# Shaping an antibody interface on a DUF2835 protein

The surface covered by this antibody Fv spans helices, strands and loops, and mixes hydrophobic side chains with charged ones. It belongs to a DUF2835 family protein from Oceanospirillales. Nothing here is measured in a lab: structures and outcomes alike are computed predictions.

Target sequence: MEDRSNSIIVDILISAEDYLQHYQGSVSQVSALARDGRRVRFPSRILQPFVSKEGIHGTFAIQFDEHHKFAGIEKIS

Starting design: VH: EVQLVESGGGLVQPGGSLRLSCAASGYTKSLPDVHWVRQAPGKGLEWVGMIIPVLDFTRFNPNFKDRFTISADTSKNTAYLQMNSLRAEDTAVYYCATEEPSRPGSMYWGQGTLVTVSS VL: DIQMTQSPSSLSASVGDRVTITCKSSQSLSEDDIGLDFFAWYQQKPGKAPKLLIYWGYRLQSGVPSRFSGSGSGTDFTLTISSLQPEDFATYYCQQESIDSLTFGQGTKVEIK

Modelled complex:
Amino acid sequence: MEDRSNSIIVDILISAEDYLQHYQGSVSQVSALARDGRRVRFPSRILQPFVSKEGIHGTFAIQFDEHHKFAGIEKIS
Amino acid sequence: EVQLVESGGGLVQPGGSLRLSCAASGYTKSLPDVHWVRQAPGKGLEWVGMIIPVLDFTRFNPNFKDRFTISADTSKNTAYLQMNSLRAEDTAVYYCATEEPSRPGSMYWGQGTLVTVSS
Amino acid sequence: DIQMTQSPSSLSASVGDRVTITCKSSQSLSEDDIGLDFFAWYQQKPGKAPKLLIYWGYRLQSGVPSRFSGSGSGTDFTLTISSLQPEDFATYYCQQESIDSLTFGQGTKVEIK
């Protein structure tokens, strides 16, 4: 059972061009405003499974385990 | 389950060319990022480069950029390493590896294919 | 470019021994708010492809025996085999992936007496 305190919900809209810029080494991180008001910087690499020709857009849950360590990311919409 | 099978290795003369293939099976979605890694006999692992097939974007270890190219055919779930102007020091086992979507920063490896560059 | 230095380069140990292998990066790997290091440990046996043991520095890959564990963050990472078994005779590599580089340590050969 996942507690809401063990995830951070972010909405992402990144064009394909902008994502490639993050991959080419000019920017390694995505800075997103979470729905709880926190600004979260995280490696762009965790979004790679969701990349399409249209870039990345959707709502994502950044998940942590019971020891508050990163456990994964899911697209929830 | 995912499987990666490299092919196209063999004996080639210095100055020659060779194209390696990395065929992926067991994916229900598009081919993920594919890396090429080589290992010379008795030596460690050396990253050659990678491709993001959905974006047709490649990145190389600077040591290989001028002689090697990487491409992919997403309709066949296959990535390719084109090696030109081969030298004896390019003799190695060449592995392809995919970066697993659920665990970025780690790789699932194929079995490797041997390239021998010798007269 | 980030260099990865493994220690030791080789070691010899008996079945049942605790074995520790370290890997140091020339730069800190993590600069994010979620504490994620793209750092992995692989086992390679002669004639075989590398096999993933540990990812993100500490997480055990499915199917890997629990005697393997990983720890560390930033620049210092450790692979531990709590009770060495005959099948653990292999070479072990660390790997990092950062923004502009993917590099491996030089390897650690583990020999069983």
């Amino acid at each position: 059972m996942e507690d809401r305190s063990n995830s951070i919900i972010v909405d992402i809209l990144i064009s394909a061009e902008d994502y490639l810029q993050h991959y080419q080494g000019s920017v390694s991180q995505v800075s997103a405003l979470a729905r709880d008001g926190r600004r979260v910087r995280f490696p762009s690499r965790i979004l790679q499974p969701f990349v399409s020709k249209e870039g990345i857009h959707g709502t994502f849950a950044i998940q942590f385990d019971e020891h508050h360590k990163f456990a994964g990311i899911e697209k929830i919409s | 389950e995912v499987q990666l099978v490299e092919s196209g290795g063999g004996l080639v003369q210095p100055g020659g060319s060779l194209r390696l293939s990395c065929a992926a099976s067991g994916y229900t979605k598009s081919l993920p990022d594919v890396h090429w890694v080589r290992q010379a006999p008795g030596k460690g692992l050396e990253w050659v480069g990678m491709i993001i097939p959905v974006l047709d974007f490649t990145r190389f270890n600077p040591n290989f950029k001028d002689r090697f190219t990487i491409s992919a055919d997403t309709s066949k779930n296959t990535a390719y390493l084109q090696m030109n102007s081969l030298r004896a020091e390019d003799t190695a086992v060449y592995y392809c590896a995919t970066e697993e979507p659920s665990r970025p920063g780690s790789m699932y490896w194929g079995q490797g294919t041997l390239v021998t560059v010798s007269s | 470019d980030i260099q990865m230095t493994q220690s030791p380069s080789s070691l010899s140990a008996s079945v049942g021994d605790r074995v520790t292998i370290t890997c140091k990066s020339s730069q800190s790997l993590s600069e994010d708010d979620i504490g994620l290091d793209f750092f992995a440990w692989y086992q390679q046996k002669p004639g075989k492809a590398p096999k993933l043991l540990i990812y993100w520095g500490y997480r055990l890959q499915s199917g890997v025996p629990s005697r393997f564990s990983g720890s560390g963050s930033g620049t210092d990472f450790t692979l531990t085999i709590s009770s060495l078994q005959p099948e653990d005779f292999a070479t072990y590599y660390c790997q990092q992936e950062s923004i502009d580089s993917l590099t491996f340590g030089q390897g650690t050969k583990v020999e069983i007496k």

Numbering runs sequentially along each chain rather than following an antibody scheme. Binder residues are marked VH or VL, and unmarked residues belong to the target. Each mutant is made from, and compared with, the best design so far.

## 1. VL position 58

VL Y58, in CDR-L2, lies against K69 and hydrogen-bonds to the backbone of F70. What follows from Y to W at position 58?

The modelled interface is essentially unchanged, and the starting design stays. Tryptophan keeps the K69 contact but loses the hydrogen bond, which therefore seems dispensable here.

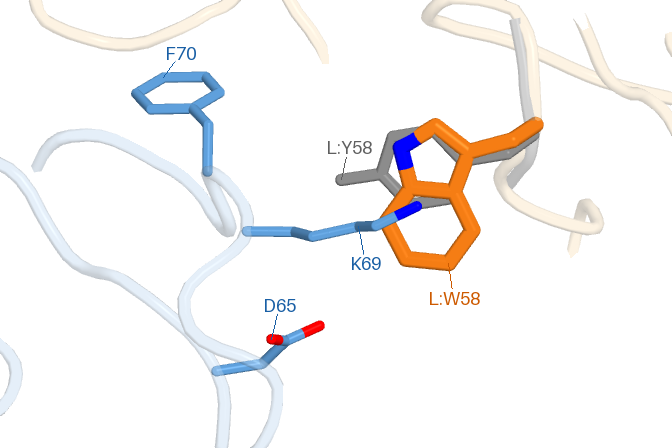
VL Y to W at position 58 beside D65, K69 and F70, with the old side chain gray, the new one orange and target residues blue. Here and below, any dashes link polar atoms that lie close in one sampled model; only those that persist from model to model count as bonds in the text.

## 2. VL positions 34 and 36

In CDR-L1, VL I34 nestles among F42, P43, F64 and F70, while VL L36 touches F70. How does I to E at position 34 fare together with L to I at position 36?

The pair is predicted to impair binding and is dropped. The glutamate hydrogen-bonds to the R41 backbone but leaves F64 and F70, while the new isoleucine reaches P43, I46 and F70. A charge probably suits this aromatic patch poorly, though neither substitution is tested alone.

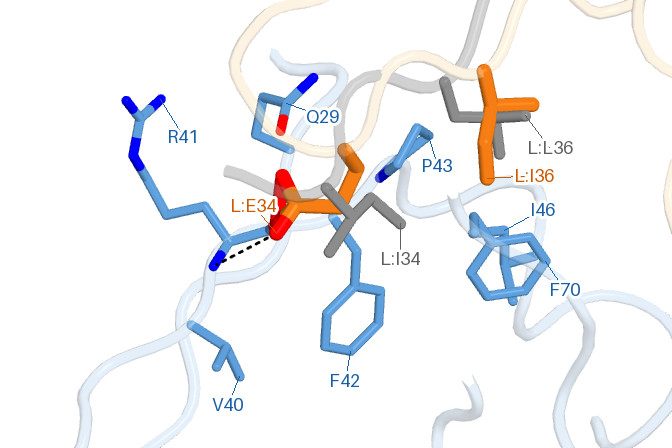
VL I to E at position 34 and L to I at position 36, near R41, F42, P43, I46 and F70.

## 3. VH position 101 and VL position 36

VH P101, in CDR-H3, rests on P49, and VL L36 on F70. What happens with P to A at VH position 101 and L to V at VL position 36?

Predicted binding holds level, and neither is kept. Alanine still meets P49, and valine touches both P43 and F70. Smaller nonpolar side chains appear sufficient at both sites.

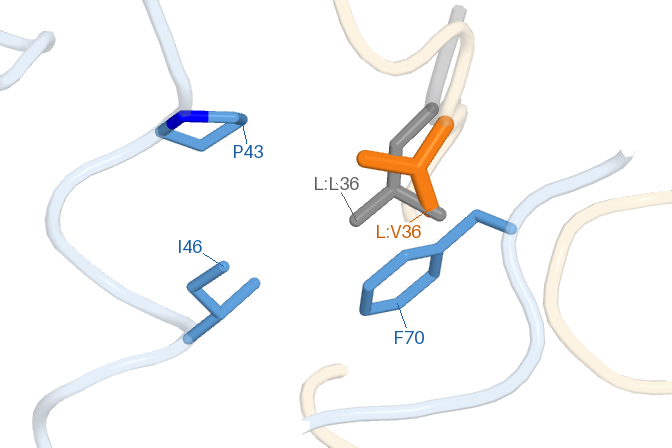
VL L to V at position 36, near P43, I46 and F70.

## 4. VL position 58

VL Y58 contacts K69 and the F70 backbone. What does Y to E at position 58 do?

It makes no real difference to the modelled interface and is set aside. A salt bridge to K69 replaces the tyrosine's contacts, apparently an even trade.

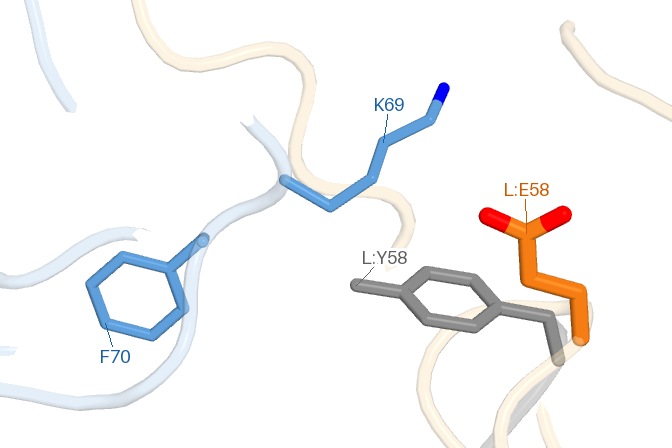
VL Y to E at position 58, beside K69 and F70.

## 5. VL positions 33 and 36

VL D33, in CDR-L1, holds R41 through a salt bridge and backbone hydrogen bonds, and VL L36 touches F70. What comes of D to Y at position 33 with L to H at position 36?

The mutant is predicted to bind far more weakly and is discarded. The model cannot place it reliably, so its contacts are unknown. Losing the charge opposite R41 could be responsible, as could a polar ring beside F70.

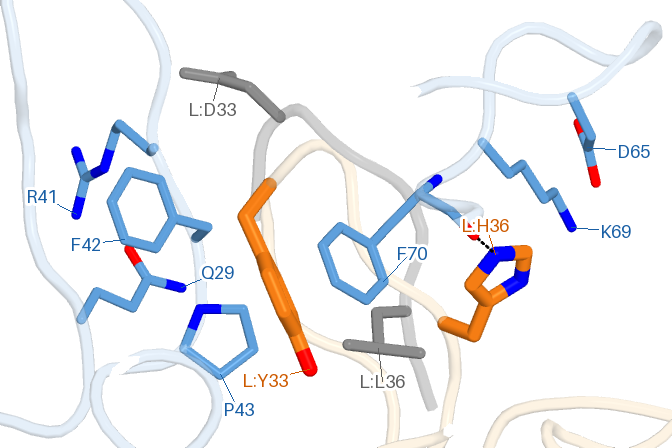
VL D to Y at position 33 and L to H at position 36, near R41, F42, P43 and F70.

## 6. VH position 59 and VL position 58

VH R59, in CDR-H2, only grazes Y23 and Q24, while VL Y58 meets K69 and F70. How does the design respond to R to T at VH position 59 and Y to P at VL position 58?

The modelled interface deteriorates, so both are dropped. Neither new residue keeps a steady hold on the target, and the salt bridges from VL D33 to R41 and VL R59 to D65 disappear. Proline may distort CDR-L2, but its effect is not isolated.

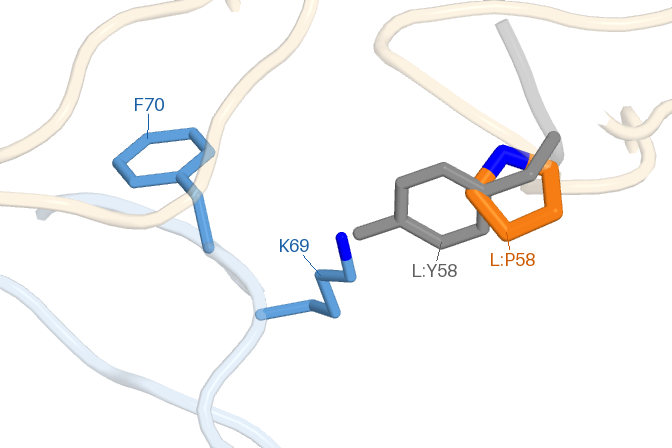
VL Y to P at position 58, beside K69 and F70.

## 7. VL positions 59 and 97

VL R59 forms a salt bridge with D65, hydrogen-bonds to the F70 backbone and touches A71. VL E97, in CDR-L3, forms a salt bridge with R45. What results from R to K at position 59 and E to S at position 97?

This mutant is predicted to bind more tightly and becomes the best design so far, with both substitutions carried forward. The lysine makes no lasting contact, while the serine hydrogen-bonds to R45 through its side chain and backbone. With VH D33 and VH E99 nearby, R45 may not need another acid. Still, the contacts do not clearly explain the gain or show which substitution supplies it.

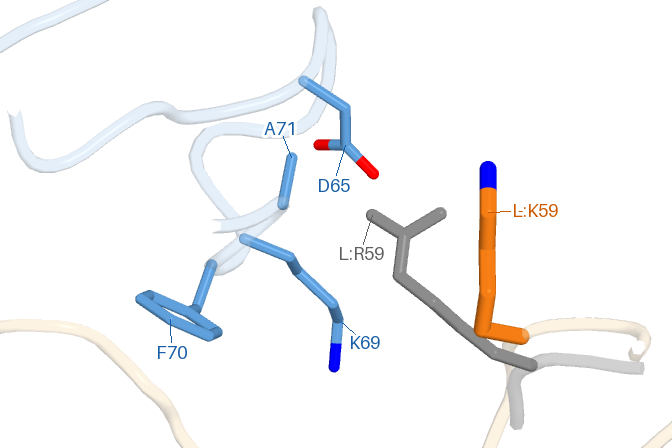
VL R to K at position 59, near D65, K69, F70 and A71.

## 8. VL positions 34 and 58

VL I34 now touches F42, P43, I62, F64 and F70. VL Y58 hydrogen-bonds to D65 as well as contacting K69 and F70. What is the effect of I to S at position 34 with Y to V at position 58?

The modelled interface deteriorates sharply, and the mutant is rejected. Serine keeps only a backbone hydrogen bond with F70, and valine loses touch with the target. Both polar replacements of VL I34 accompany a decline, suggesting that the patch needs hydrophobic filling, although valine may share the blame.

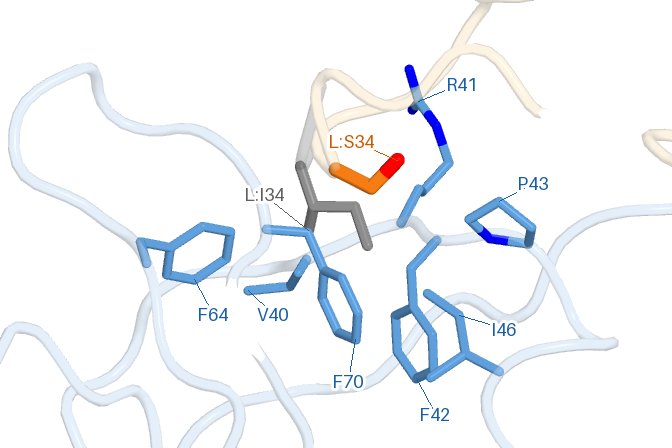
VL I to S at position 34, near F42, P43, F64 and F70.

## 9. VL positions 36 and 58

VL L36 sits against F70, and VL Y58 contacts D65, K69 and F70. What about L to Y at position 36 with Y to F at position 58?

Predicted binding is much weaker, and neither is retained. The new tyrosine touches I46 and F70, while phenylalanine keeps K69 but loses the hydrogen bonds. A ring may crowd VL position 36, which would fit the histidine mutant and the tolerated valine. The missing hydroxyl at VL position 58 could also matter.

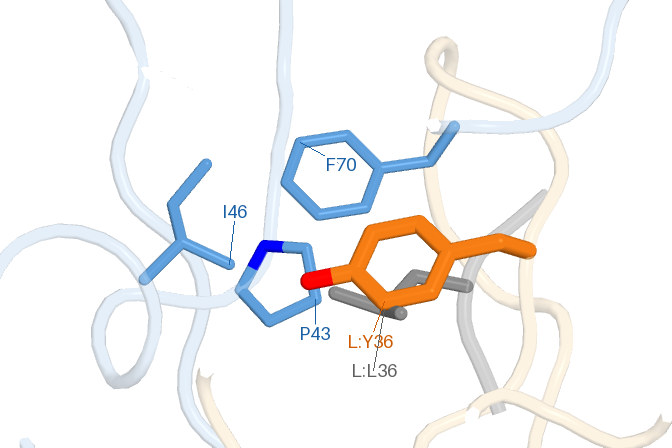
VL L to Y at position 36, near P43, I46 and F70.

## 10. VL position 99

VL I99, in CDR-L3, touches Y23 and S28. How does I to D at position 99 fare?

The modelled interface is about as good as before, so isoleucine stays. Aspartate finds no steady partner, but neighbouring VL D100 gains a salt bridge with R45, which may offset the lost packing.

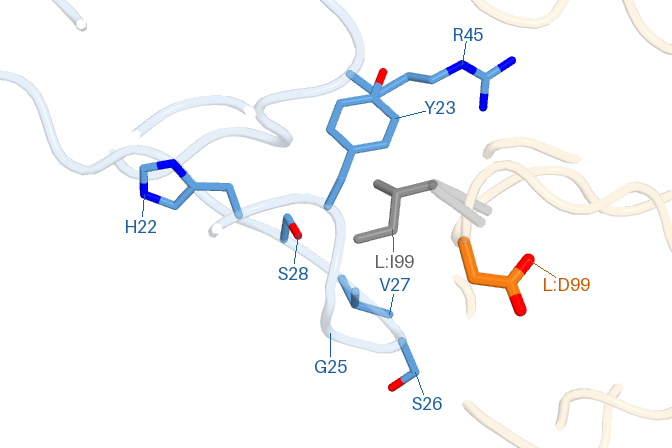
VL I to D at position 99, near Y23, S26, V27, S28 and R45.

## 11. VH position 99

VH E99, in CDR-H3, forms a salt bridge with R45 and a hydrogen bond with Q48. What follows from E to Y at position 99?

Predicted binding hardly shifts, and glutamate is kept. Tyrosine lies against both residues and hydrogen-bonds to R45, so packing can apparently stand in for the charge.

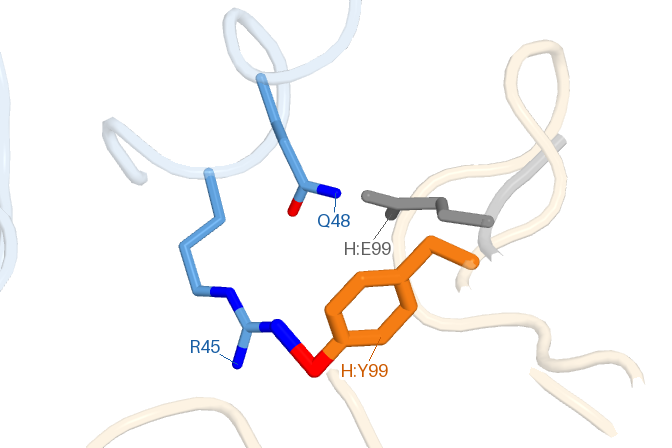
VH E to Y at position 99, beside R45 and Q48.

## 12. VL position 98

VL S98 just brushes S26 and R45. What does S to G at position 98 do?

The modelled interface neither gains nor loses, and serine remains. Glycine only skims R45, suggesting that the side chain contributes little.

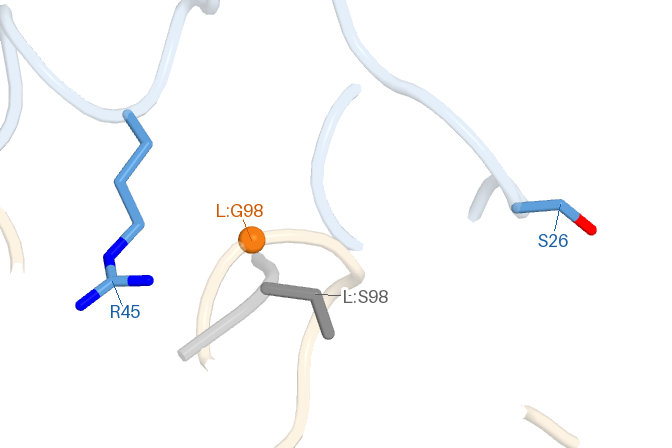
VL S to G at position 98, beside S26 and R45.

## 13. VH position 55 and VL position 33

VH L55, in CDR-H2, contacts L20 and V51, while VL D33 grips R41. What happens with L to M at VH position 55 and D to Y at VL position 33?

The pair is predicted to impair binding severely and is discarded. No trustworthy binding arrangement emerges. Both mutants with tyrosine at VL position 33 behave this way, making it the likelier cause, though it is never tested alone.

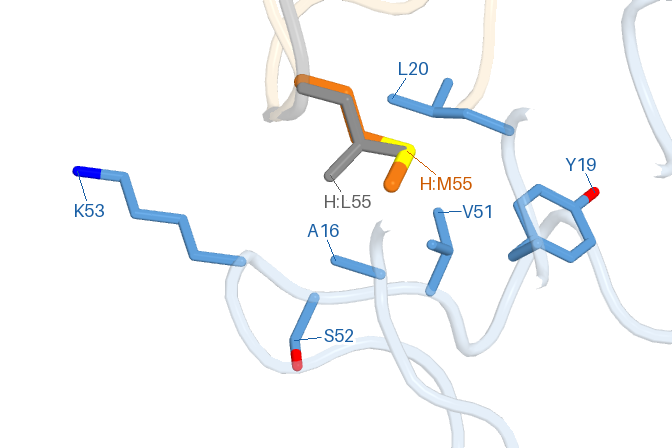
VH L to M at position 55, near Y19, L20, V51 and S52.

## 14. VL position 31

VL E31, in CDR-L1, hydrogen-bonds to Q29 and R41 through its backbone. What comes of E to F at position 31?

The modelled interface improves, and this mutant becomes the best design so far. Phenylalanine settles against V27, F42 and P43. Backbone hydrogen bonds also appear from VL G35 to F70 and from VL I99 to R45. The ring probably covers hydrophobic surface that glutamate leaves unused.

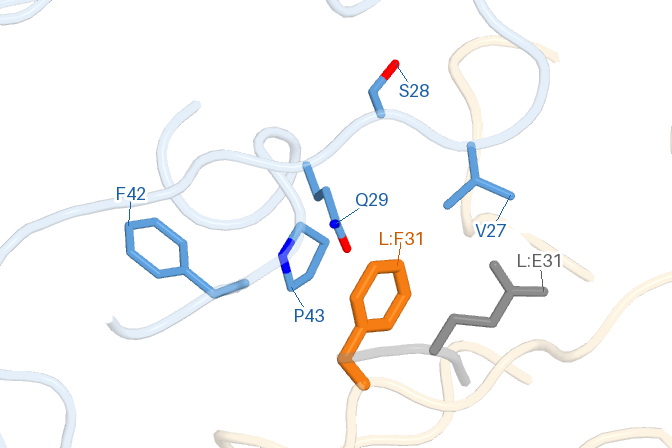
VL E to F at position 31, near V27, Q29, F42 and P43.

## 15. VH positions 32 and 57

VH P32, in CDR-H1, lightly touches Q48, and VH F57, in CDR-H2, rests on L20. How do P to V at position 32 and F to Y at position 57 fare?

Predicted binding stays much the same, and neither is adopted. Valine meets Q48 and P49, and tyrosine spans L20, Y23 and Q24. The contacts do not explain why this wider coverage brings no gain.

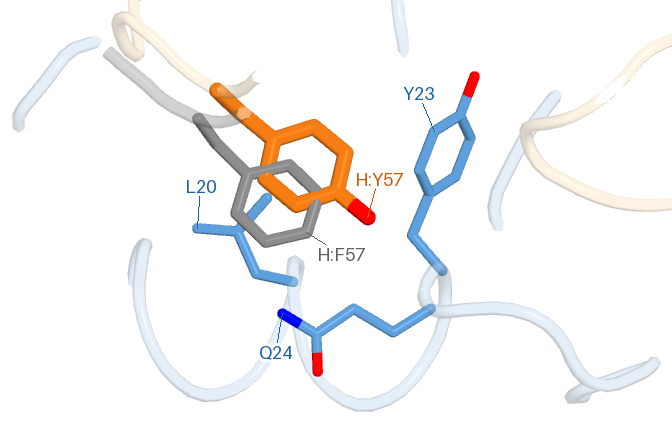
VH F to Y at position 57, beside L20, Y23 and Q24.

## 16. VL position 100

VL D100, in CDR-L3, lies against Y23. What is the effect of D to T at position 100?

The modelled interface holds steady, so aspartate stays. Threonine keeps the contact and adds a hydrogen bond to the Y23 backbone. The negative charge seems unnecessary.

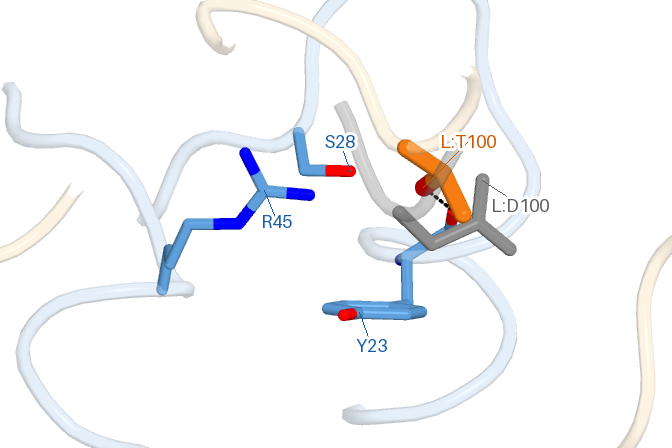
VL D to T at position 100, near Y23, S28 and R45.

## 17. VH position 99 and VL position 99

VH E99 pairs with R45. VL I99 touches S26 and V27, and its backbone hydrogen-bonds to R45. What results from E to W at VH position 99 and I to F at VL position 99?

There is no appreciable change in predicted binding, and both are set aside. Tryptophan lies along R45 and Q48, while phenylalanine moves to S28 and keeps the backbone bond. Both sites appear to accept quite different side chains.

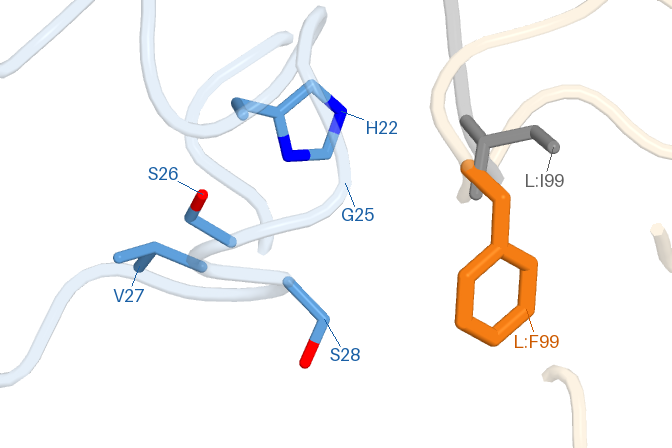
VL I to F at position 99, near G25, S26, V27 and S28.

## 18. VL positions 38 and 100

VL F38, in CDR-L1, contacts P43 and R45, and VL D100 touches Y23. What happens with F to L at position 38 and D to Y at position 100?

The pair is predicted to improve binding, giving a new best design so far. Leucine keeps only P43, tyrosine lies against Y23, and VH F57 regains contact with Y23. Aromatic packing there may help, as may extra room beside R45, but the two effects cannot be separated.

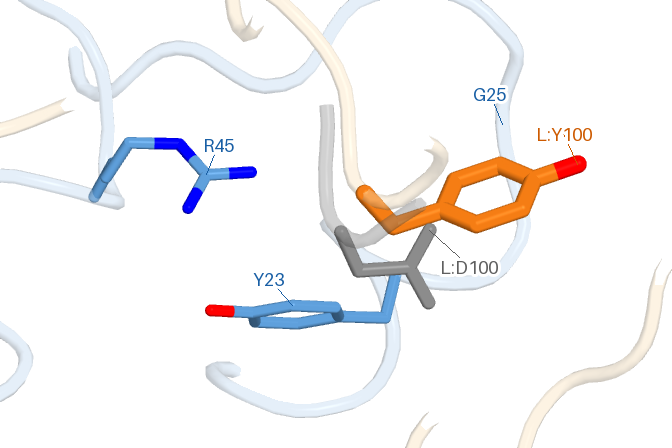
VL D to Y at position 100, near Y23, G25 and R45.

## The resulting design

The best design overall is mutant 18, predicted to bind far more tightly than the start, with a confidently modelled interface. Its substitutions are all in VL: E to F at position 31, F to L at position 38, R to K at position 59, E to S at position 97 and D to Y at position 100.

Final design: VH: EVQLVESGGGLVQPGGSLRLSCAASGYTKSLPDVHWVRQAPGKGLEWVGMIIPVLDFTRFNPNFKDRFTISADTSKNTAYLQMNSLRAEDTAVYYCATEEPSRPGSMYWGQGTLVTVSS VL: DIQMTQSPSSLSASVGDRVTITCKSSQSLSFDDIGLDLFAWYQQKPGKAPKLLIYWGYKLQSGVPSRFSGSGSGTDFTLTISSLQPEDFATYYCQQSSIYSLTFGQGTKVEIK

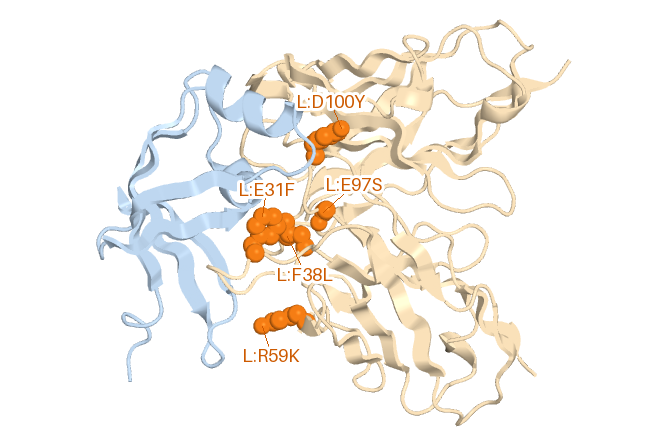
The whole final complex, with the target pale blue, the binder pale orange and side chains that differ from the start as orange spheres.

## What this target wants

The predictions favor hydrophobic cover from CDR-L1 over F42, P43, I62, F64 and F70: an aromatic ring at VL position 31, isoleucine at VL position 34, and modest aliphatic side chains at VL positions 36 and 38. Only the ring's benefit is isolated by a single substitution. Next to this patch, they favor keeping VL D33 opposite R41.

R45 is well served by VL S97 and the VL I99 backbone, with either glutamate or an aromatic residue at VH position 99. Across the site, VH I52, VH V54, VH L55, VH F57 and VL Y100 cover the largely nonpolar surface around L20, Y23 and V51.

On the evidence of paired substitutions, the predictions argue against polar residues at VL position 34, rings at VL position 36 and tyrosine at VL position 33. VL position 58 accepts tryptophan or glutamate in the starting design, but proline, valine and phenylalanine there occur only in mutants predicted to bind more weakly, so tyrosine remains the cautious choice.